# Sequence edits to a minibinder against a single-stranded DNA-binding protein

The binder covers a surface made mostly of β-strands on a single-stranded DNA-binding protein from Staphylococcaceae, where aromatic and aliphatic side chains lie among charged and polar ones. The binder has 65 residues in three helices.

Target sequence: MDLNKVIITGYLANEHSFKEIEKGDKKQKVLNNVVLINGYNEKTTSIRITAWNKYANALNNGTVKGSRVLIEGSWEVNQREVNGQTYYNNYLLVQNVTFLENKQTFESKKSKLESEKDPFGNIAAGKDTIYDMPENLGNNNEEDLPY

Starting binder sequence: DEEEREFQRAFVEVMKGLEFVAARVKNREGLAAMFRRFERLLKQDDTAQDFYDFFDALMEWFQSQ

This is the structural model for those sequences.
Amino acid sequence: MDLNKVIITGYLANEHSFKEIEKGDKKQKVLNNVVLINGYNEKTTSIRITAWNKYANALNNGTVKGSRVLIEGSWEVNQREVNGQTYYNNYLLVQNVTFLENKQTFESKKSKLESEKDPFGNIAAGKDTIYDMPENLGNNNEEDLPY
Amino acid sequence: DEEEREFQRAFVEVMKGLEFVAARVKNREGLAAMFRRFERLLKQDDTAQDFYDFFDALMEWFQSQ
């Protein structure tokens, strides 16, 4: 088996997309985010990351938007063709996480972000779903119920 | 194991497909129906192929918009 290892440092660009999935008697946890890597000459590289289970928990519990992290993983390159059109999905599959900030820095950033939120916690529409939906989507339409 | 990894890969493909489509379509009722169809899929004991079939259906719908 060939080597596929990517090691990056950077800052988390977004609030975590964190979901729990039940399939049969298995529970899966998945976290999605983006790491911004600052390079020479003000070049910034954005790397989409996906973490499962223990690494999803580690990121969700130990980092917030703006946290500095070291990520080790494998580069996933996927494409799928539908009616002659090719769709690409590339991301870093997380295999290890190192926090690059101490607990006090983490707590300070977390507290700042919480003070910037809508007082009603503007429930980011779809946080209870597996996928974040745009604000313009209907949350419930009994005429469209999937059952 | 290999079955679990395939399921995880298929799920990620669908999540990215939904994100891609959500950013690009104006038909919000149609998009909401696709999300509900996906949520219904998740309540079943599905395979990776079921997610890939959903991805294909989602993109076919998107292409018709």

All structures and effects here are computed by structure prediction, not measured, and real binding may differ. Each step edits the baseline, the best design so far, and is compared with it. Edited residues always belong to the binder.

## 1. Q8R + Q63L

Q8, in helix 1, hydrogen-bonds to target Q28 and rests on target W52; Q63, in helix 3, hydrogen-bonds to target N83, Y87 and the V82 backbone. Replacing both is expected to reduce affinity sharply. The variant cannot be placed reliably on the target. Lost amide hydrogen bonds may be responsible, but the two effects cannot be separated.

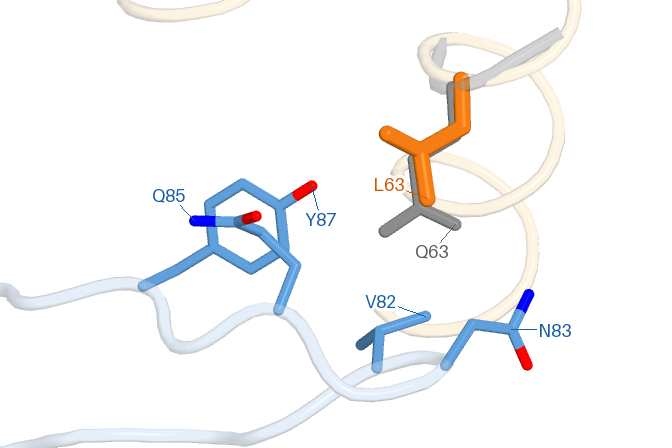
Q63L laid onto the baseline pose, with the old side chain gray, the new one orange and target V82, N83, Q85 and Y87 blue. Throughout, dashed lines are the polar contacts of just the one model drawn; the text goes by what most predictions agree on, which may be fewer bonds.

## 2. D45T

D45, in the loop between helices 2 and 3, forms a salt bridge with target K23. The predicted effect of threonine is strongly positive, and this variant becomes the baseline.

The binder shifts, and T45 lies against target I21 while hydrogen-bonding to the backbone of target E22 and G24. Binder F7 and L42 also reach target I21, although binder V12 leaves target W52. A small, uncharged side chain probably lets the loop settle closer, which outweighs the lost salt bridge.

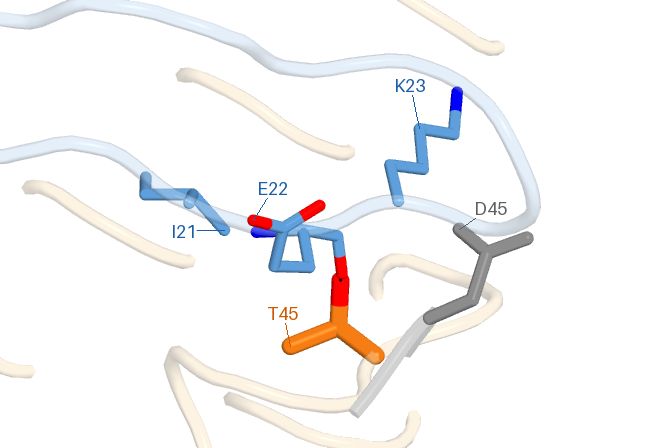
D45T beside target I21, E22 and K23, with the old binder laid onto the new pose.

## 3. E13L

In helix 1, E13 hydrogen-bonds to target N89. Leucine is expected to reduce affinity. It meets target R80 instead, and binder T45 loses its bonds to target E22. Leucine cannot hydrogen-bond through its side chain and apparently adds too little packing to compensate.

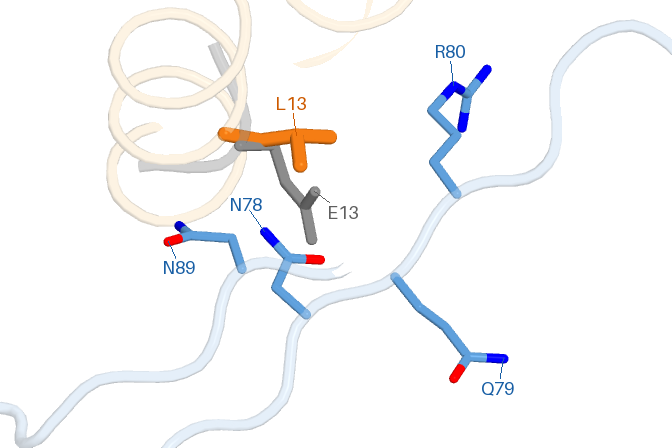
E13L with target N78, Q79, R80 and N89.

## 4. Q8E

This edit puts an acid in place of the amide that contacts target Q28 and W52. The predicted effect is strongly negative, and no dependable binding pose emerges. Since the two side chains are nearly identical in shape, the likely cause is the added charge beside the tryptophan or the lost hydrogen-bond donor.

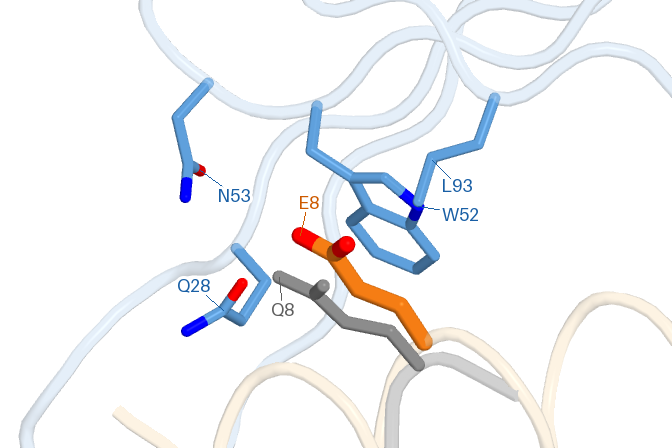
Q8E laid onto the baseline pose, near target Q28, W52, N53 and L93.

## 5. E39H + T45Y

E39, in helix 2, only grazes target P134, whereas T45 engages target I21, E22 and G24. Together the edits are expected to reduce affinity greatly. The pose shifts, H39 finds no lasting partner, and Y45 contacts target K23 instead; helix 1 also loses packing. Tyrosine may be too bulky for the loop, though neither edit is tested alone.

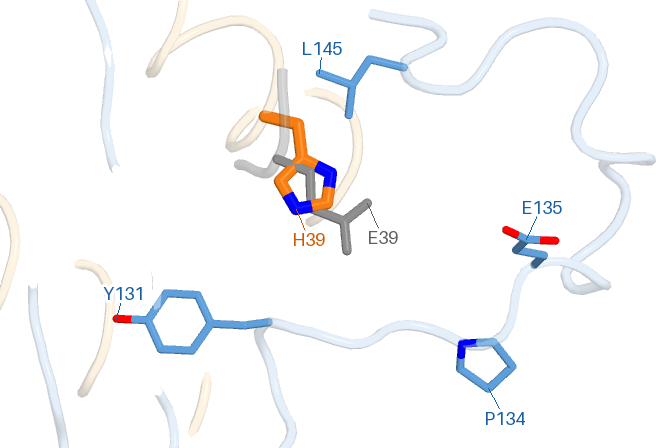
E39H with target Y131, P134, E135 and L145.

## 6. L42Y

L42, in helix 2, sits against target I21 and shares a backbone hydrogen bond with target E22. Tyrosine has a large negative predicted effect, leaving the binder's placement uncertain. Its ring presumably does not fit where the two backbones approach so closely.

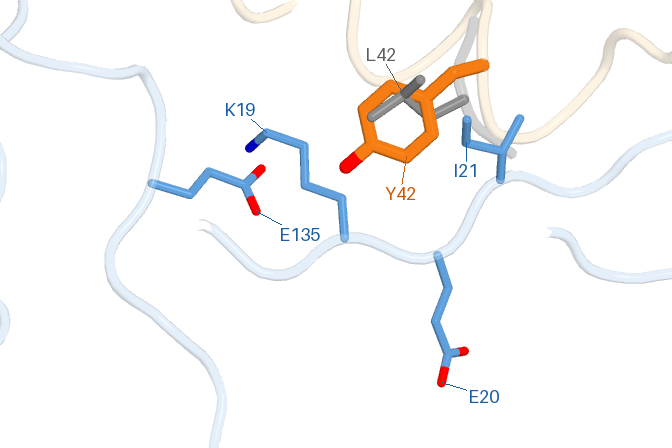
L42Y laid onto the baseline pose, near target K19, E20, I21 and E135.

## 7. F51W

F51 reaches target I21 from helix 3. Enlarging it to tryptophan is expected to reduce affinity severely. No reliable pose is obtained, but crowding among the side chains around target I21 is a plausible cause.

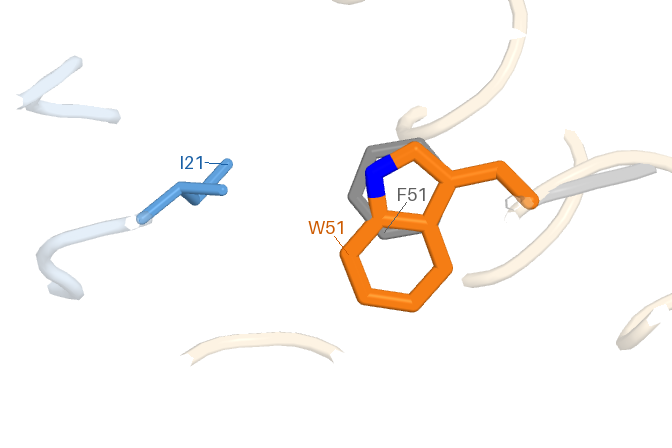
F51W laid onto the baseline pose, beside target I21.

## 8. F35E

F35, in helix 2, lies against I130 and P134 near the target's C terminus. Glutamate is expected to enhance affinity, and the edit is carried forward. E35 has no persistent target partner, so the contacts do not explain the gain. The phenylalanine's packing appears dispensable, and a charged residue may better suit a position open to water.

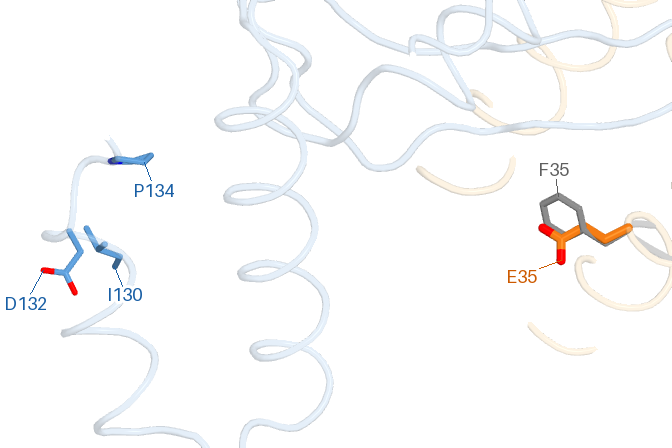
F35E with target I130, D132 and P134.

## 9. Q8E + M59L

Q8 contacts target Q28 and W52, while M59, in helix 3, covers target V82 and Y87. The pair's predicted effect is strongly negative. E8 stays on target W52 without bonding to target Q28. L59 keeps both partners, but binder F20 leaves target Y87 and binder Q63 loses its bond to target V82. Given step 4, Q8E could account for the decline; the role of M59L is unresolved.

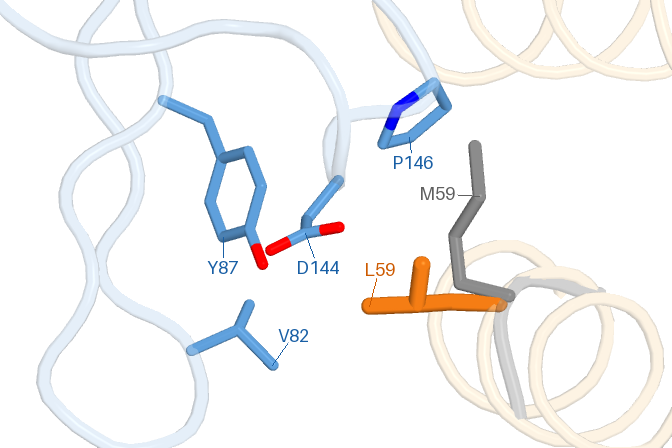
M59L near target V82 and Y87, with the old binder laid onto the new pose.

## 10. R9Q + E13F

Both helix 1 residues meet target N78, R9 by packing and E13 by a hydrogen bond. Predicted affinity is about the same, and the baseline stands. Q9 hydrogen-bonds to target E76, and F13 spreads across target N78 to R80 and Y87 to N89, while binder Q8 loses its bond to target Q28. Gains and losses may cancel, so broader contact need not help.

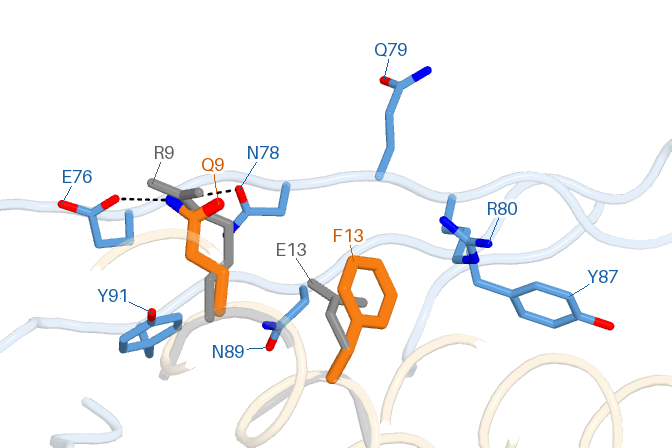
R9Q + E13F near target E76, N78, R80, Y87 and N89, with the old binder laid onto the new pose.

## 11. K16G + D46P

K16, in helix 1, touches target N89 and the similarly positive target R48; loop residue D46 only brushes target K23. The combination is expected to enhance affinity, and both edits join the baseline.

G16 makes little contact, and binder E19 now reaches target R48. P46 rests on target I21, while binder T45 trades its backbone bonds with target E22 and G24 for packing against target K23. Relief of charge repulsion and a stiffer, more hydrophobic loop could each contribute.

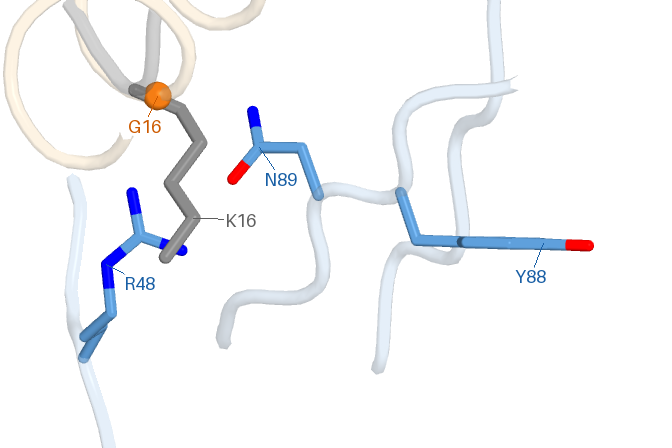
K16G with target R48, Y88 and N89.

## 12. R9T

R9 now both lies along target N78 and hydrogen-bonds to it. With threonine, the predicted effect is neutral, and the edit is not kept. T9 scarcely reaches that asparagine, suggesting that the arginine's contact contributes little.

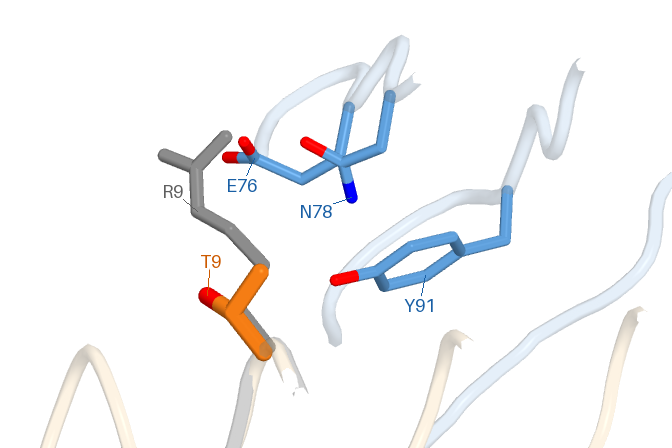
R9T with target E76, N78 and Y91.

## 13. K43T

K43, in helix 2, has only marginal contact with target E22. No appreciable change in affinity is expected, and lysine stays. T43 is equally peripheral, which probably explains the tolerance.

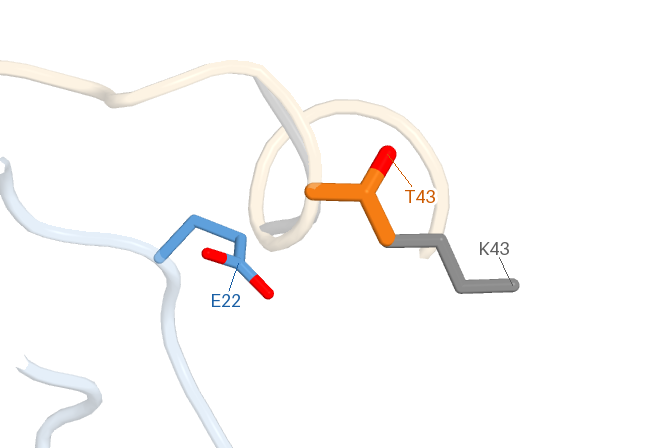
K43T beside target E22.

## 14. E4T + F20L

In helix 1, E4 skims target K23, Q28 and N53, and F20 leans on target Y87. The edits leave predicted affinity essentially unchanged and are set aside. Both new residues make only faint contact, and binder V12 and F51 lose packing against target T50 and I21, respectively. Neither edited position seems essential.

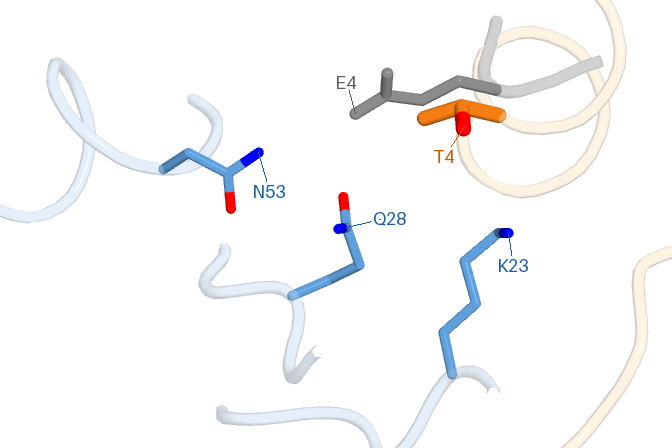
E4T with target K23, Q28 and N53.

## 15. T45N

In the current baseline, T45 rests against target K23. Asparagine is predicted to bind about equally well, so threonine remains. N45 keeps that contact and hydrogen-bonds to the backbone of target E22 and G24. This fits a preference for compact, uncharged polar residues here.

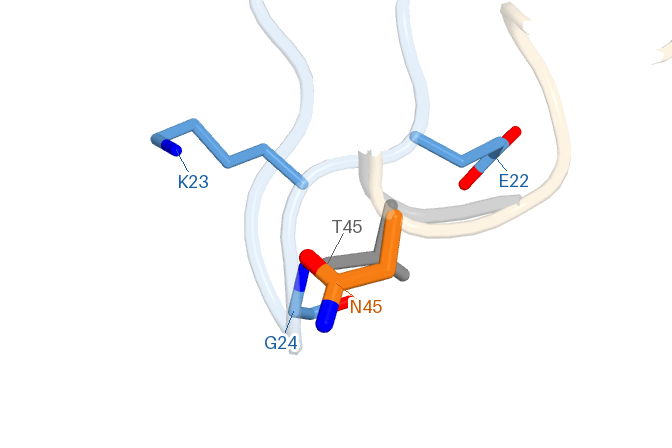
T45N with target E22, K23 and G24.

## 16. R9K

This edit preserves the charge of R9, which bonds to target N78. The predicted effect is negligible, and the baseline is unchanged. K9 retains the packing without the hydrogen bond, again implying that the bond is dispensable.

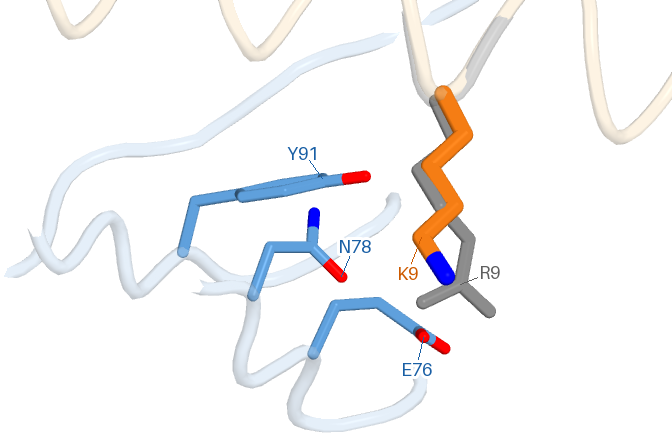
R9K with target E76, N78 and Y91.

## 17. E4W + F11I

E4 lies at the rim near target K23, Q28 and N53, while F11, also in helix 1, sits among target K19, I21, V30 and W52. These edits are expected to reduce affinity. W4 gains packing against target K23 and Q28, but I11 reaches only target I21 and W52, and binder F7 and Q8 lose interactions with target Q28. Isoleucine may underfill the site, or tryptophan may displace its neighbours.

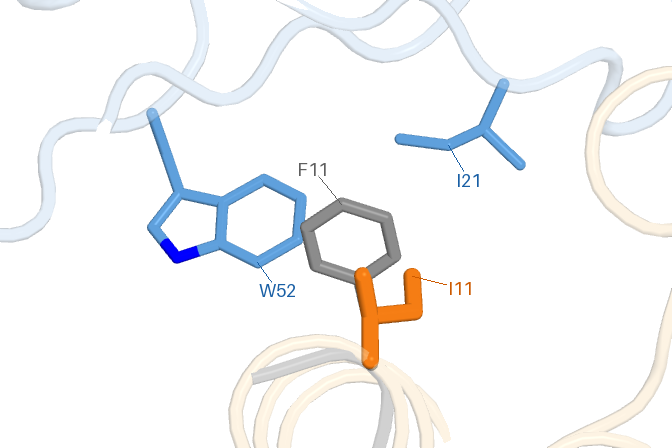
F11I near target I21 and W52, with the old binder laid onto the new pose.

## 18. F20W

F20 contacts the ring of target Y87. Tryptophan makes little difference to expected affinity and is not adopted. W20 keeps the contact, although binder E19 no longer lies against target R48. Together with step 14, this suggests that position 20 accepts hydrophobic residues of varied size.

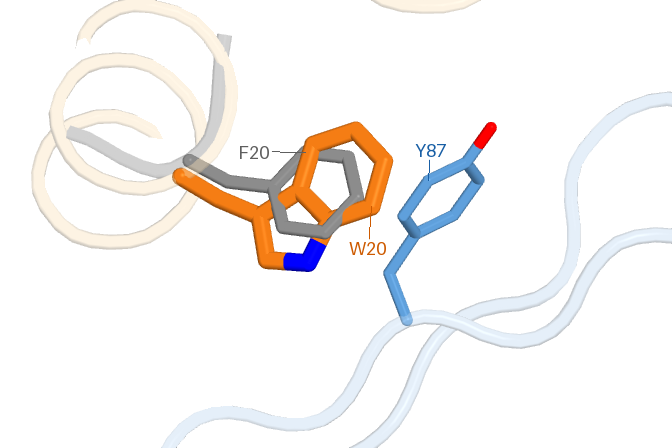
F20W beside target Y87.

## 19. P46W + Q63L

P46 touches target I21, and Q63 hydrogen-bonds to target V82, N83 and Y87. The predicted effect is large and negative. Neither replacement makes more than glancing contact, and binder F51 also leaves target I21. Both lost packing and lost hydrogen bonds are plausible causes. Q63L recurs from step 1 but is never tested alone.

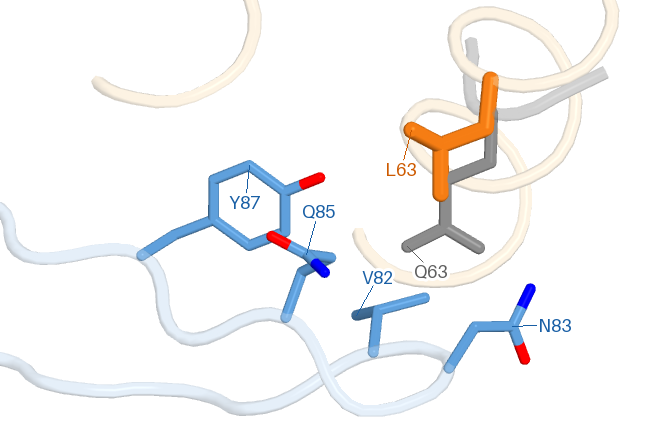
Q63L with target V82, N83, Q85 and Y87.

## Final design and interface preferences

The best design carries F35E + D45T + K16G + D46P. Its interface is modelled with confidence, and its predicted binding is far better than that of the start.

Final binder sequence: DEEEREFQRAFVEVMGGLEFVAARVKNREGLAAMERRFERLLKQTPTAQDFYDFFDALMEWFQSQ

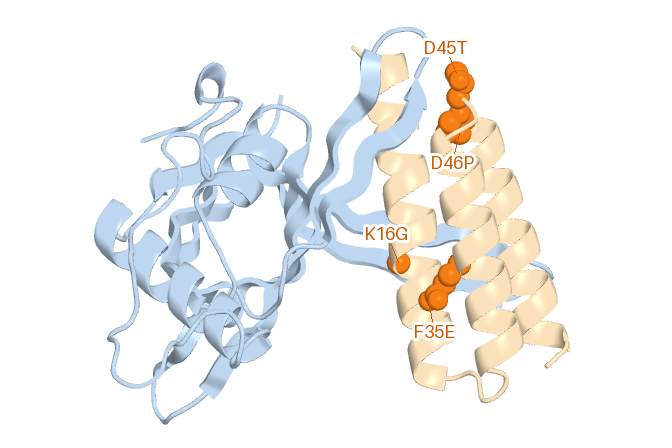
The final complex, with the target pale blue, the binder pale orange and side chains that differ from the start as orange spheres.

The predictions favor a closely fitted hydrophobic cluster around target I21, formed by binder F7, F11, L42, P46 and F51, with a compact, uncharged polar residue at binder position 45. They also favor neutral glutamine at binder position 8, against target Q28 and W52. On helix 3, the best model has binder F55 and M59 covering target V82 and Y87, binder D56 pairing with target R80, and binder Q63 supplying hydrogen bonds, although no step isolates their contributions. Binder E19 pairs with target R48, and binder positions 9, 20 and 43 tolerate the replacements tried.

The predictions disfavor larger aromatics at binder positions 42 and 51, glutamate at 8 and leucine at 13, and prefer glutamate to phenylalanine at 35. Less certainly, because the evidence comes from paired edits, they argue against bulky residues at 45 and 46, a smaller residue at 11, loss of the amide at 63 and a positive charge facing target R48.